Reading the interface between a nanobody and the protease Prp

The starting design was a nanobody modelled against Prp, a ribosomal processing cysteine protease from Erysipelotrichaceae. Its CDR2 loop lay where target helix, strand and loop residues met, while CDR1 and CDR3 rested farther along the helical surface. All structures and rankings here were computed predictions, not measurements.

Target sequence: MIYVYLNQKDRQIGSVKITGHADSTTETLDLVCAEVSAVSVGILNAIDTLCEGSCLIQMESGFVSIEVQSNSDTLQIILKTLVIQLETIINTNKKYIKMIRREV

Starting nanobody sequence: QVQLVESGGGLVQPGGSLRLSCAASGSGSILAETGWYRQAPGEQRESVASMFVFGATNYADSVKGRFTISRDNAKNTVALQMNSLKPEDTAVYYCHAQYFRRGRGYDYWGQGTQVTVSS

Numbering runs sequentially along each chain, without an antibody scheme. Mutations always belong to the binder, and the residues they touch belong to the target. Each design was built from, and compared with, the best so far, called the reference.

The first design combined I30L, F54Y and F100I. In CDR1, I30 had packed against the target's V41, L44, N45, D48 and M59. In CDR2, F54 had nestled among I18, T19, V36, S37, G62, F63 and V64, its backbone hydrogen bonding to A22 and S37. In CDR3, F100 had touched N45. The design ranked far lower and had no reliable pose, so no single mutation could be blamed.

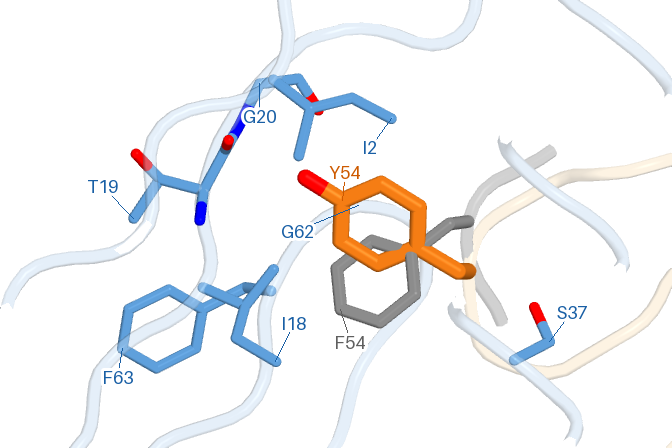
F54Y near target I18, T19, S37 and F63, with the old side chain gray, the new one orange and target residues blue. Here and below, any dashes link polar atoms that lie close in one sampled model; the discussion ignores those that don't recur across predictions.

F54Y alone added a hydroxyl to the ring lying by target I18 and V36. It ranked lower. Tyrosine reached C33 but lost T19, F63 and the backbone bond to A22, suggesting that this largely nonpolar pocket accommodated the hydroxyl poorly.

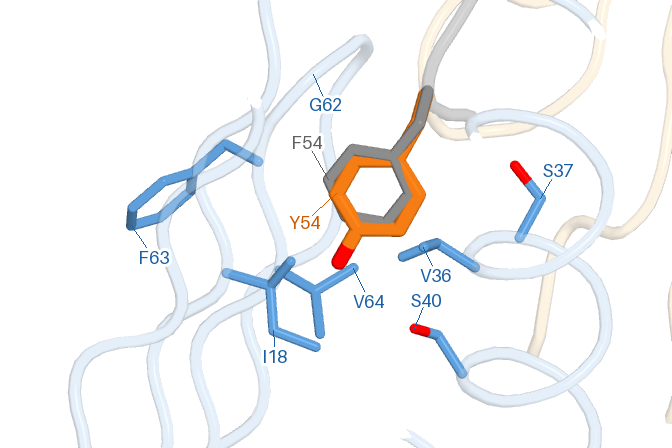
F54Y beside target I18, V36, S37 and V64.

F54L, G55S and A56G together altered that pocket residue, a glycine grazing target H21, A22 and D30, and an alanine resting on C33 and A34. The ranking fell steeply, and the model found no convincing placement. Lost packing or altered loop shape could have been responsible.

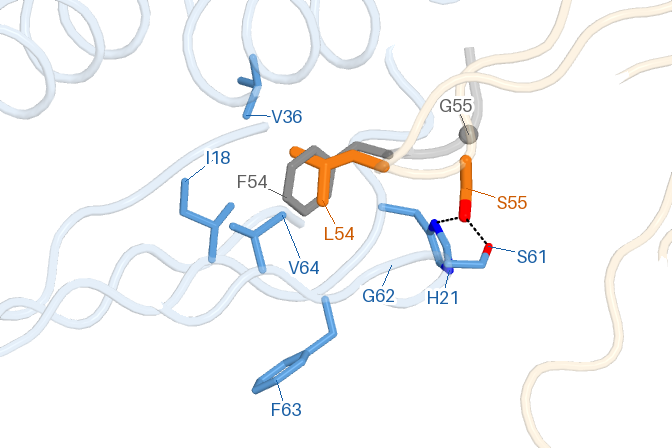
F54L and G55S near target I18, H21, V36 and G62.

Next came V53Q with R102S. V53 had packed on target S37 and M59 and shared a backbone hydrogen bond with G62, while R102 had formed a salt bridge with E52. This pair ranked lower. Glutamine added V64 packing and hydrogen bonds to the E60 and F63 backbones, but serine kept only its backbone bond to D48. The lost charge pair may have outweighed the gains, though neither mutation was tested alone.

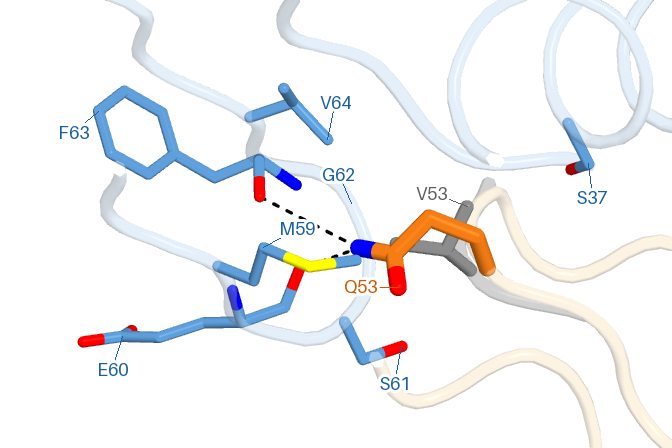
V53Q among target S37, M59, E60 and F63.

I30V removed one carbon from the side chain spanning target V41, L44 and M59. Down went the ranking, by a wide margin, with no dependable pose. Isoleucine's extra reach was probably needed to cover this hydrophobic patch.

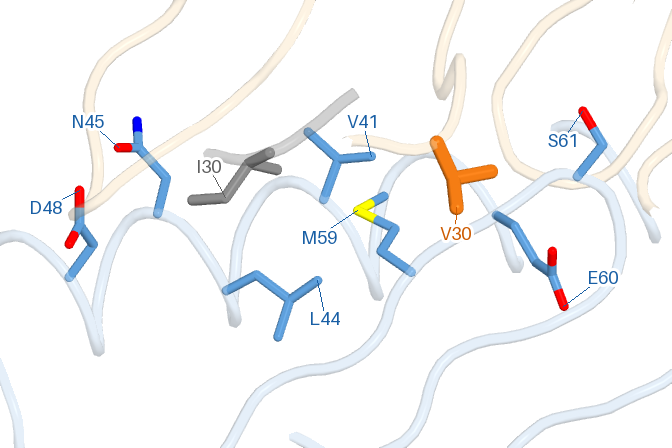
I30V overlaid on the reference pose, near target V41, L44 and M59.

A56W put a large ring where alanine had met target C33 and A34. The design ranked lower. Tryptophan kept both contacts and added D30, so the contacts did not explain the decline, although its bulk may have strained the loop.

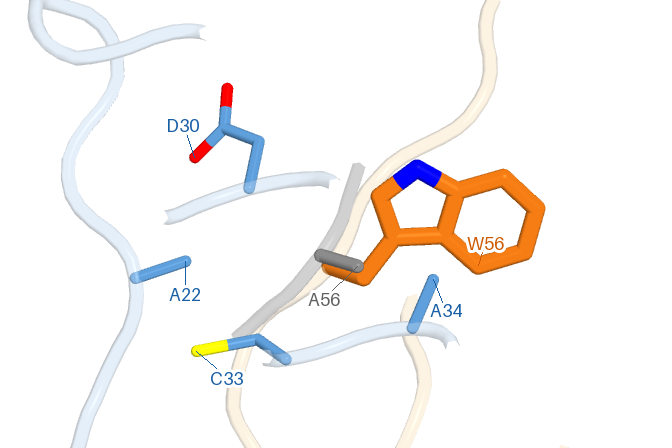
A56W beside target D30, C33 and A34.

G55W and G103T replaced the glycine skimming target H21 and another whose backbone bonded to N45 and T49. Together they ranked far lower, leaving the pose uncertain. Glycine permits tight turns and close approaches, which either replacement might have disturbed.

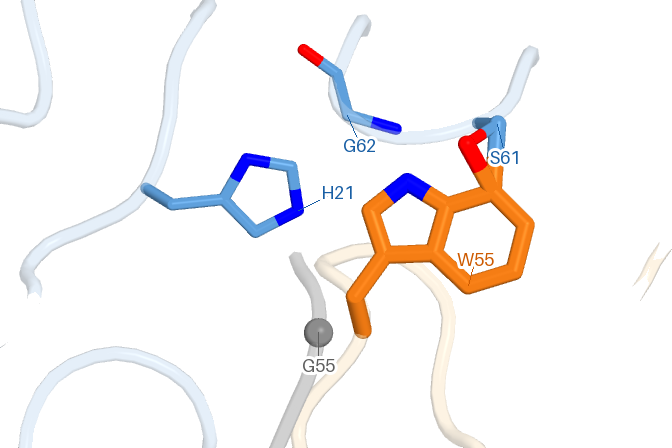
G55W near target H21, S61 and G62.

F100L exchanged the ring against target N45 for a smaller aliphatic group. This design ranked higher and became the reference. Leucine still packed on N45, so the contacts offered no explanation; perhaps it simply fitted the helix surface more comfortably.

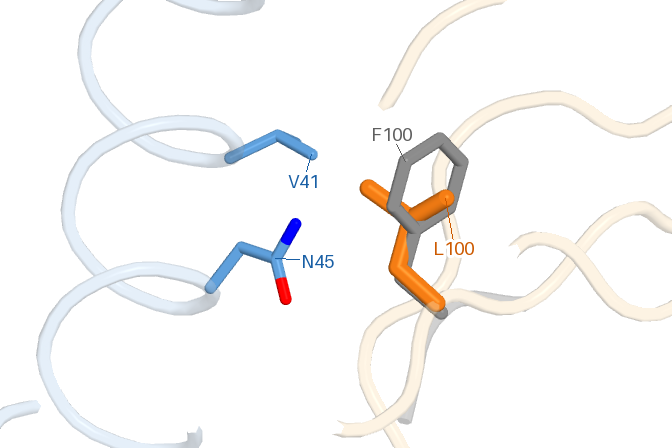
F100L next to target V41 and N45.

I30V and F54L then shrank the side chains on the target's L44 patch and in its I18 pocket. A far lower ranking followed, without a credible pose. Since I30V had done this alone, the result said little about leucine at 54.

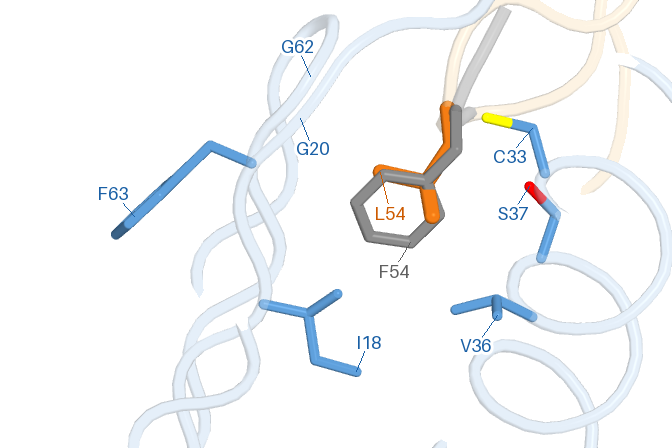
F54L among target I18, V36, S37 and F63.

F54W enlarged the ring surrounded by target I18, V36 and V64. It ranked far below the reference and could not be placed with confidence. Taken with the tyrosine result, this suggested a pocket with little room beyond phenylalanine.

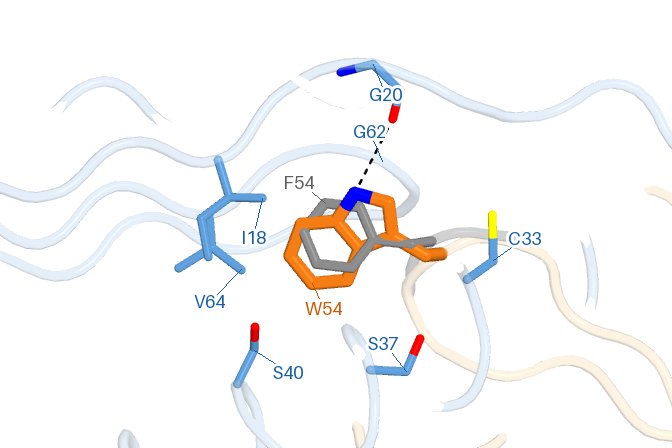
F54W near target I18, C33, S37 and V64.

L31M, L100G and R102K changed residues that had packed on target M59, packed on N45 and paired with E52, respectively. The combination ranked far lower. Methionine only brushed S61, glycine scarcely met N45, and lysine held no steady contact despite its charge. The binder's I30 also lost L44 and N45. A few contacts appeared elsewhere, but the hold on the helix seemed to have loosened.

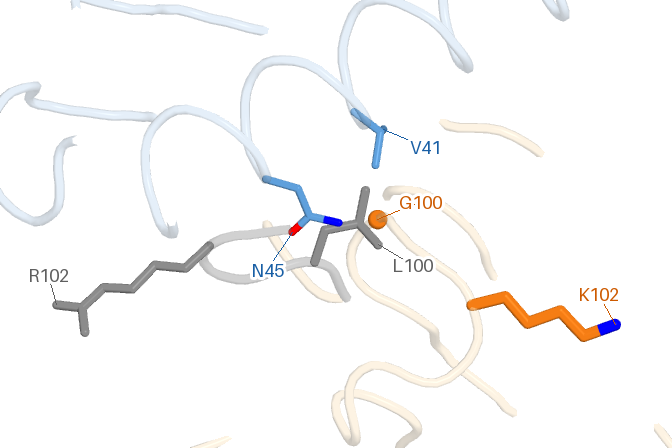
L100G and R102K near target V41 and N45, with the old binder overlaid on the new pose.

V53A trimmed the side chain lying on target S37 and M59. That sent the design far down the ranking. The backbone bond to G62 survived while both packing contacts vanished, implying that this position needed side-chain bulk as well.

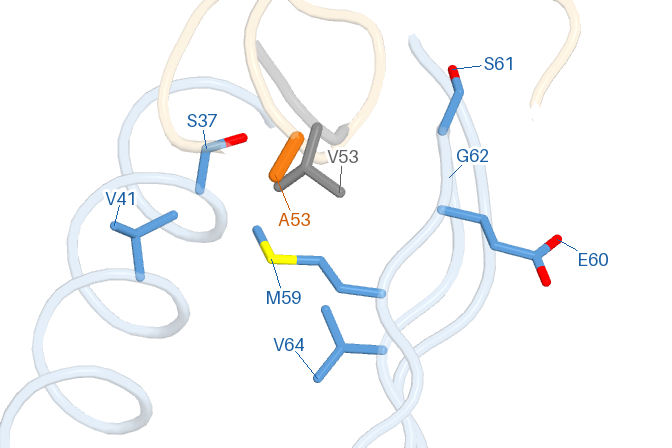
V53A near target S37, M59 and G62.

F52V and V53L changed a ring that hardly reached target S37 and the neighbouring valine on S37 and M59. The pair ranked higher and joined F100L in the reference. V52 now packed on S37, while L53 met V41, M59 and V64 and kept the G62 bond. The binder's L100 also reached V41. Removing a poorly engaged ring may have let the loop settle better.

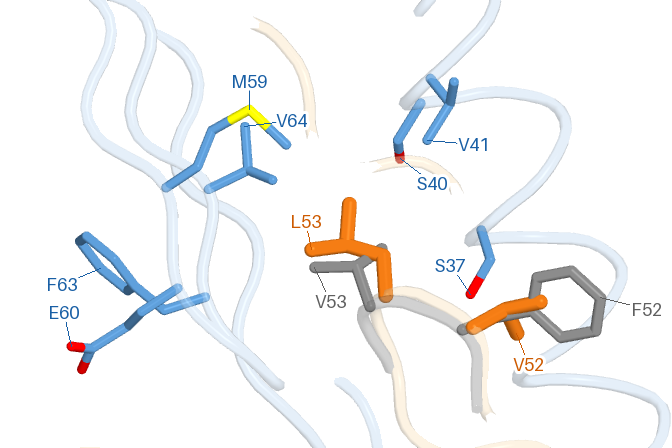
F52V and V53L near target S37, V41, M59 and V64.

F54Y returned alongside R101K and R102F. F54 had filled the target's I18 pocket, R101 had formed salt bridges with D48 and E52, and R102 had also paired with E52. This design ranked far lower, with no trustworthy pose. Tyrosine had already been unfavorable, and disturbing the charge pairs plausibly added to the cost.

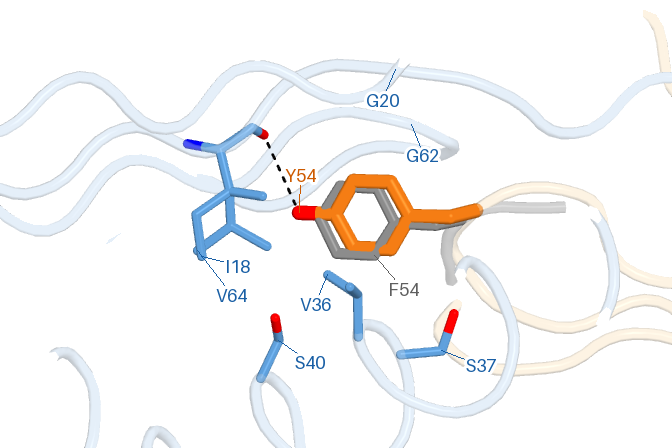
F54Y beside target I18, V36 and G62.

S29R placed a long, charged side chain where CDR1 serine had only grazed target M59. The ranking was essentially unchanged, and the reference stood. Arginine made equally little contact, as expected at the interface's edge.

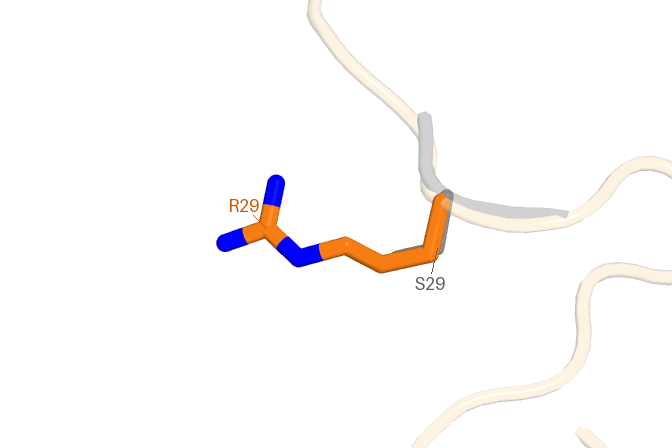
S29R, with no target residue close enough to be drawn.

A56S added a hydroxyl to the alanine now touching target D30, C33 and A34. It ranked level with the reference and was not kept. Serine retained C33 and A34 and hydrogen bonded to D30, but those bonds may merely have replaced ones to water.

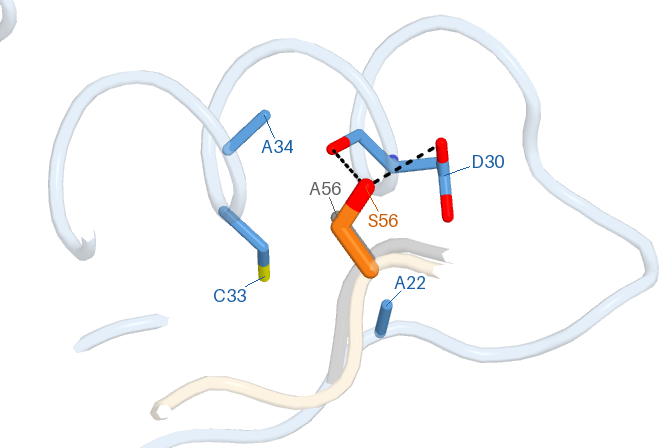
A56S beside target D30, C33 and A34.

L53V restored valine where leucine had touched target V41, M59 and V64. The ranking hardly moved, so leucine stayed. Valine returned to S37 and M59, and the binder's I30 and L100 lost V41. Because either residue served here, F52V probably supplied most of the earlier pair's gain.

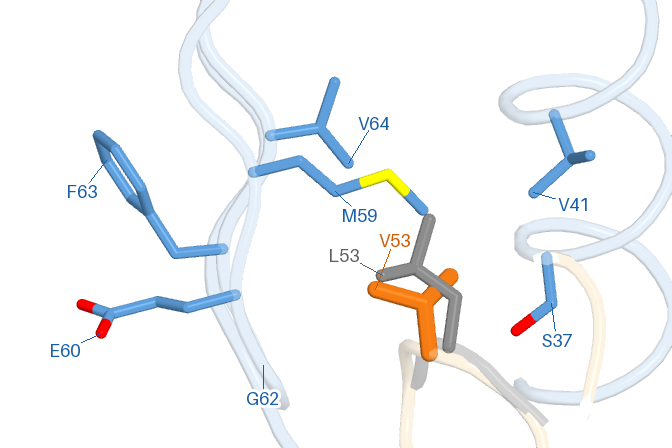
L53V among target S37, V41, M59 and V64.

A32Q, L100I and G103N changed a CDR1 alanine barely reaching target V41, the leucine on V41 and N45, and the glycine bonded to N45 and T49. The design ranked higher, becoming the reference. Q32 packed on V41, which I100 and the binder's L53 no longer touched, and I100 stayed on N45. N103 kept the backbone bonds and added a side-chain hydrogen bond to N45. These additions may have helped, but no mutation was isolated.

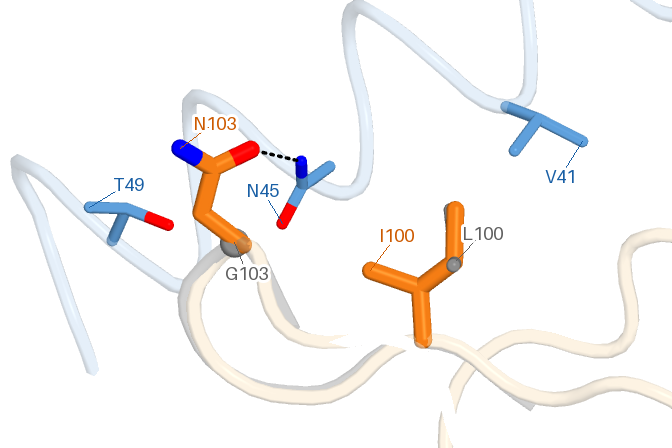
L100I and G103N near target V41, N45 and T49.

That design was the best overall. Carrying A32Q, F52V, V53L, F100I and G103N, it ranked far higher than the start and had a confidently predicted interface.

Final nanobody sequence: QVQLVESGGGLVQPGGSLRLSCAASGSGSILQETGWYRQAPGEQRESVASMVLFGATNYADSVKGRFTISRDNAKNTVALQMNSLKPEDTAVYYCHAQYIRRNRGYDYWGQGTQVTVSS

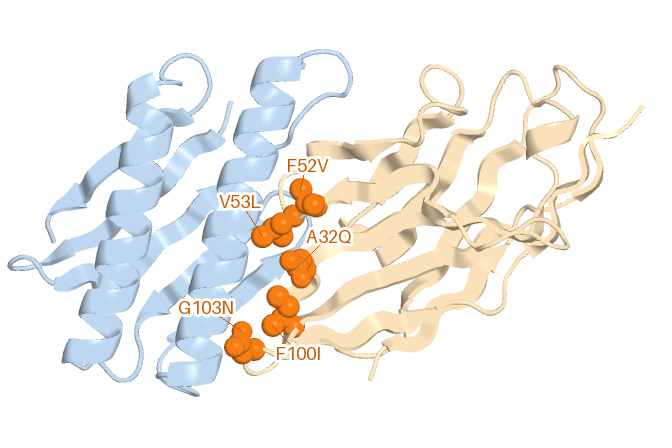
The final complex, with the target pale blue, the binder pale orange and side chains that differ from the start as orange spheres.

For this target, the predictions favored closely sized hydrophobic side chains: phenylalanine at binder position 54 in the target's I18, V36 and V64 pocket, isoleucine at 30 across V41, L44 and M59, and valine or leucine at 53 against M59. They preferred valine to phenylalanine at 52, a branched aliphatic residue at 100 against N45, and alanine or serine at 56. On weaker evidence from combined mutations, they favored keeping glycine at 55, arginines at 101 and 102 facing the acidic D48 and E52, glutamine at 32 and asparagine at 103. They argued against shortening 30 or cutting 53 to alanine, against tyrosine or tryptophan at 54, and against tryptophan at 56.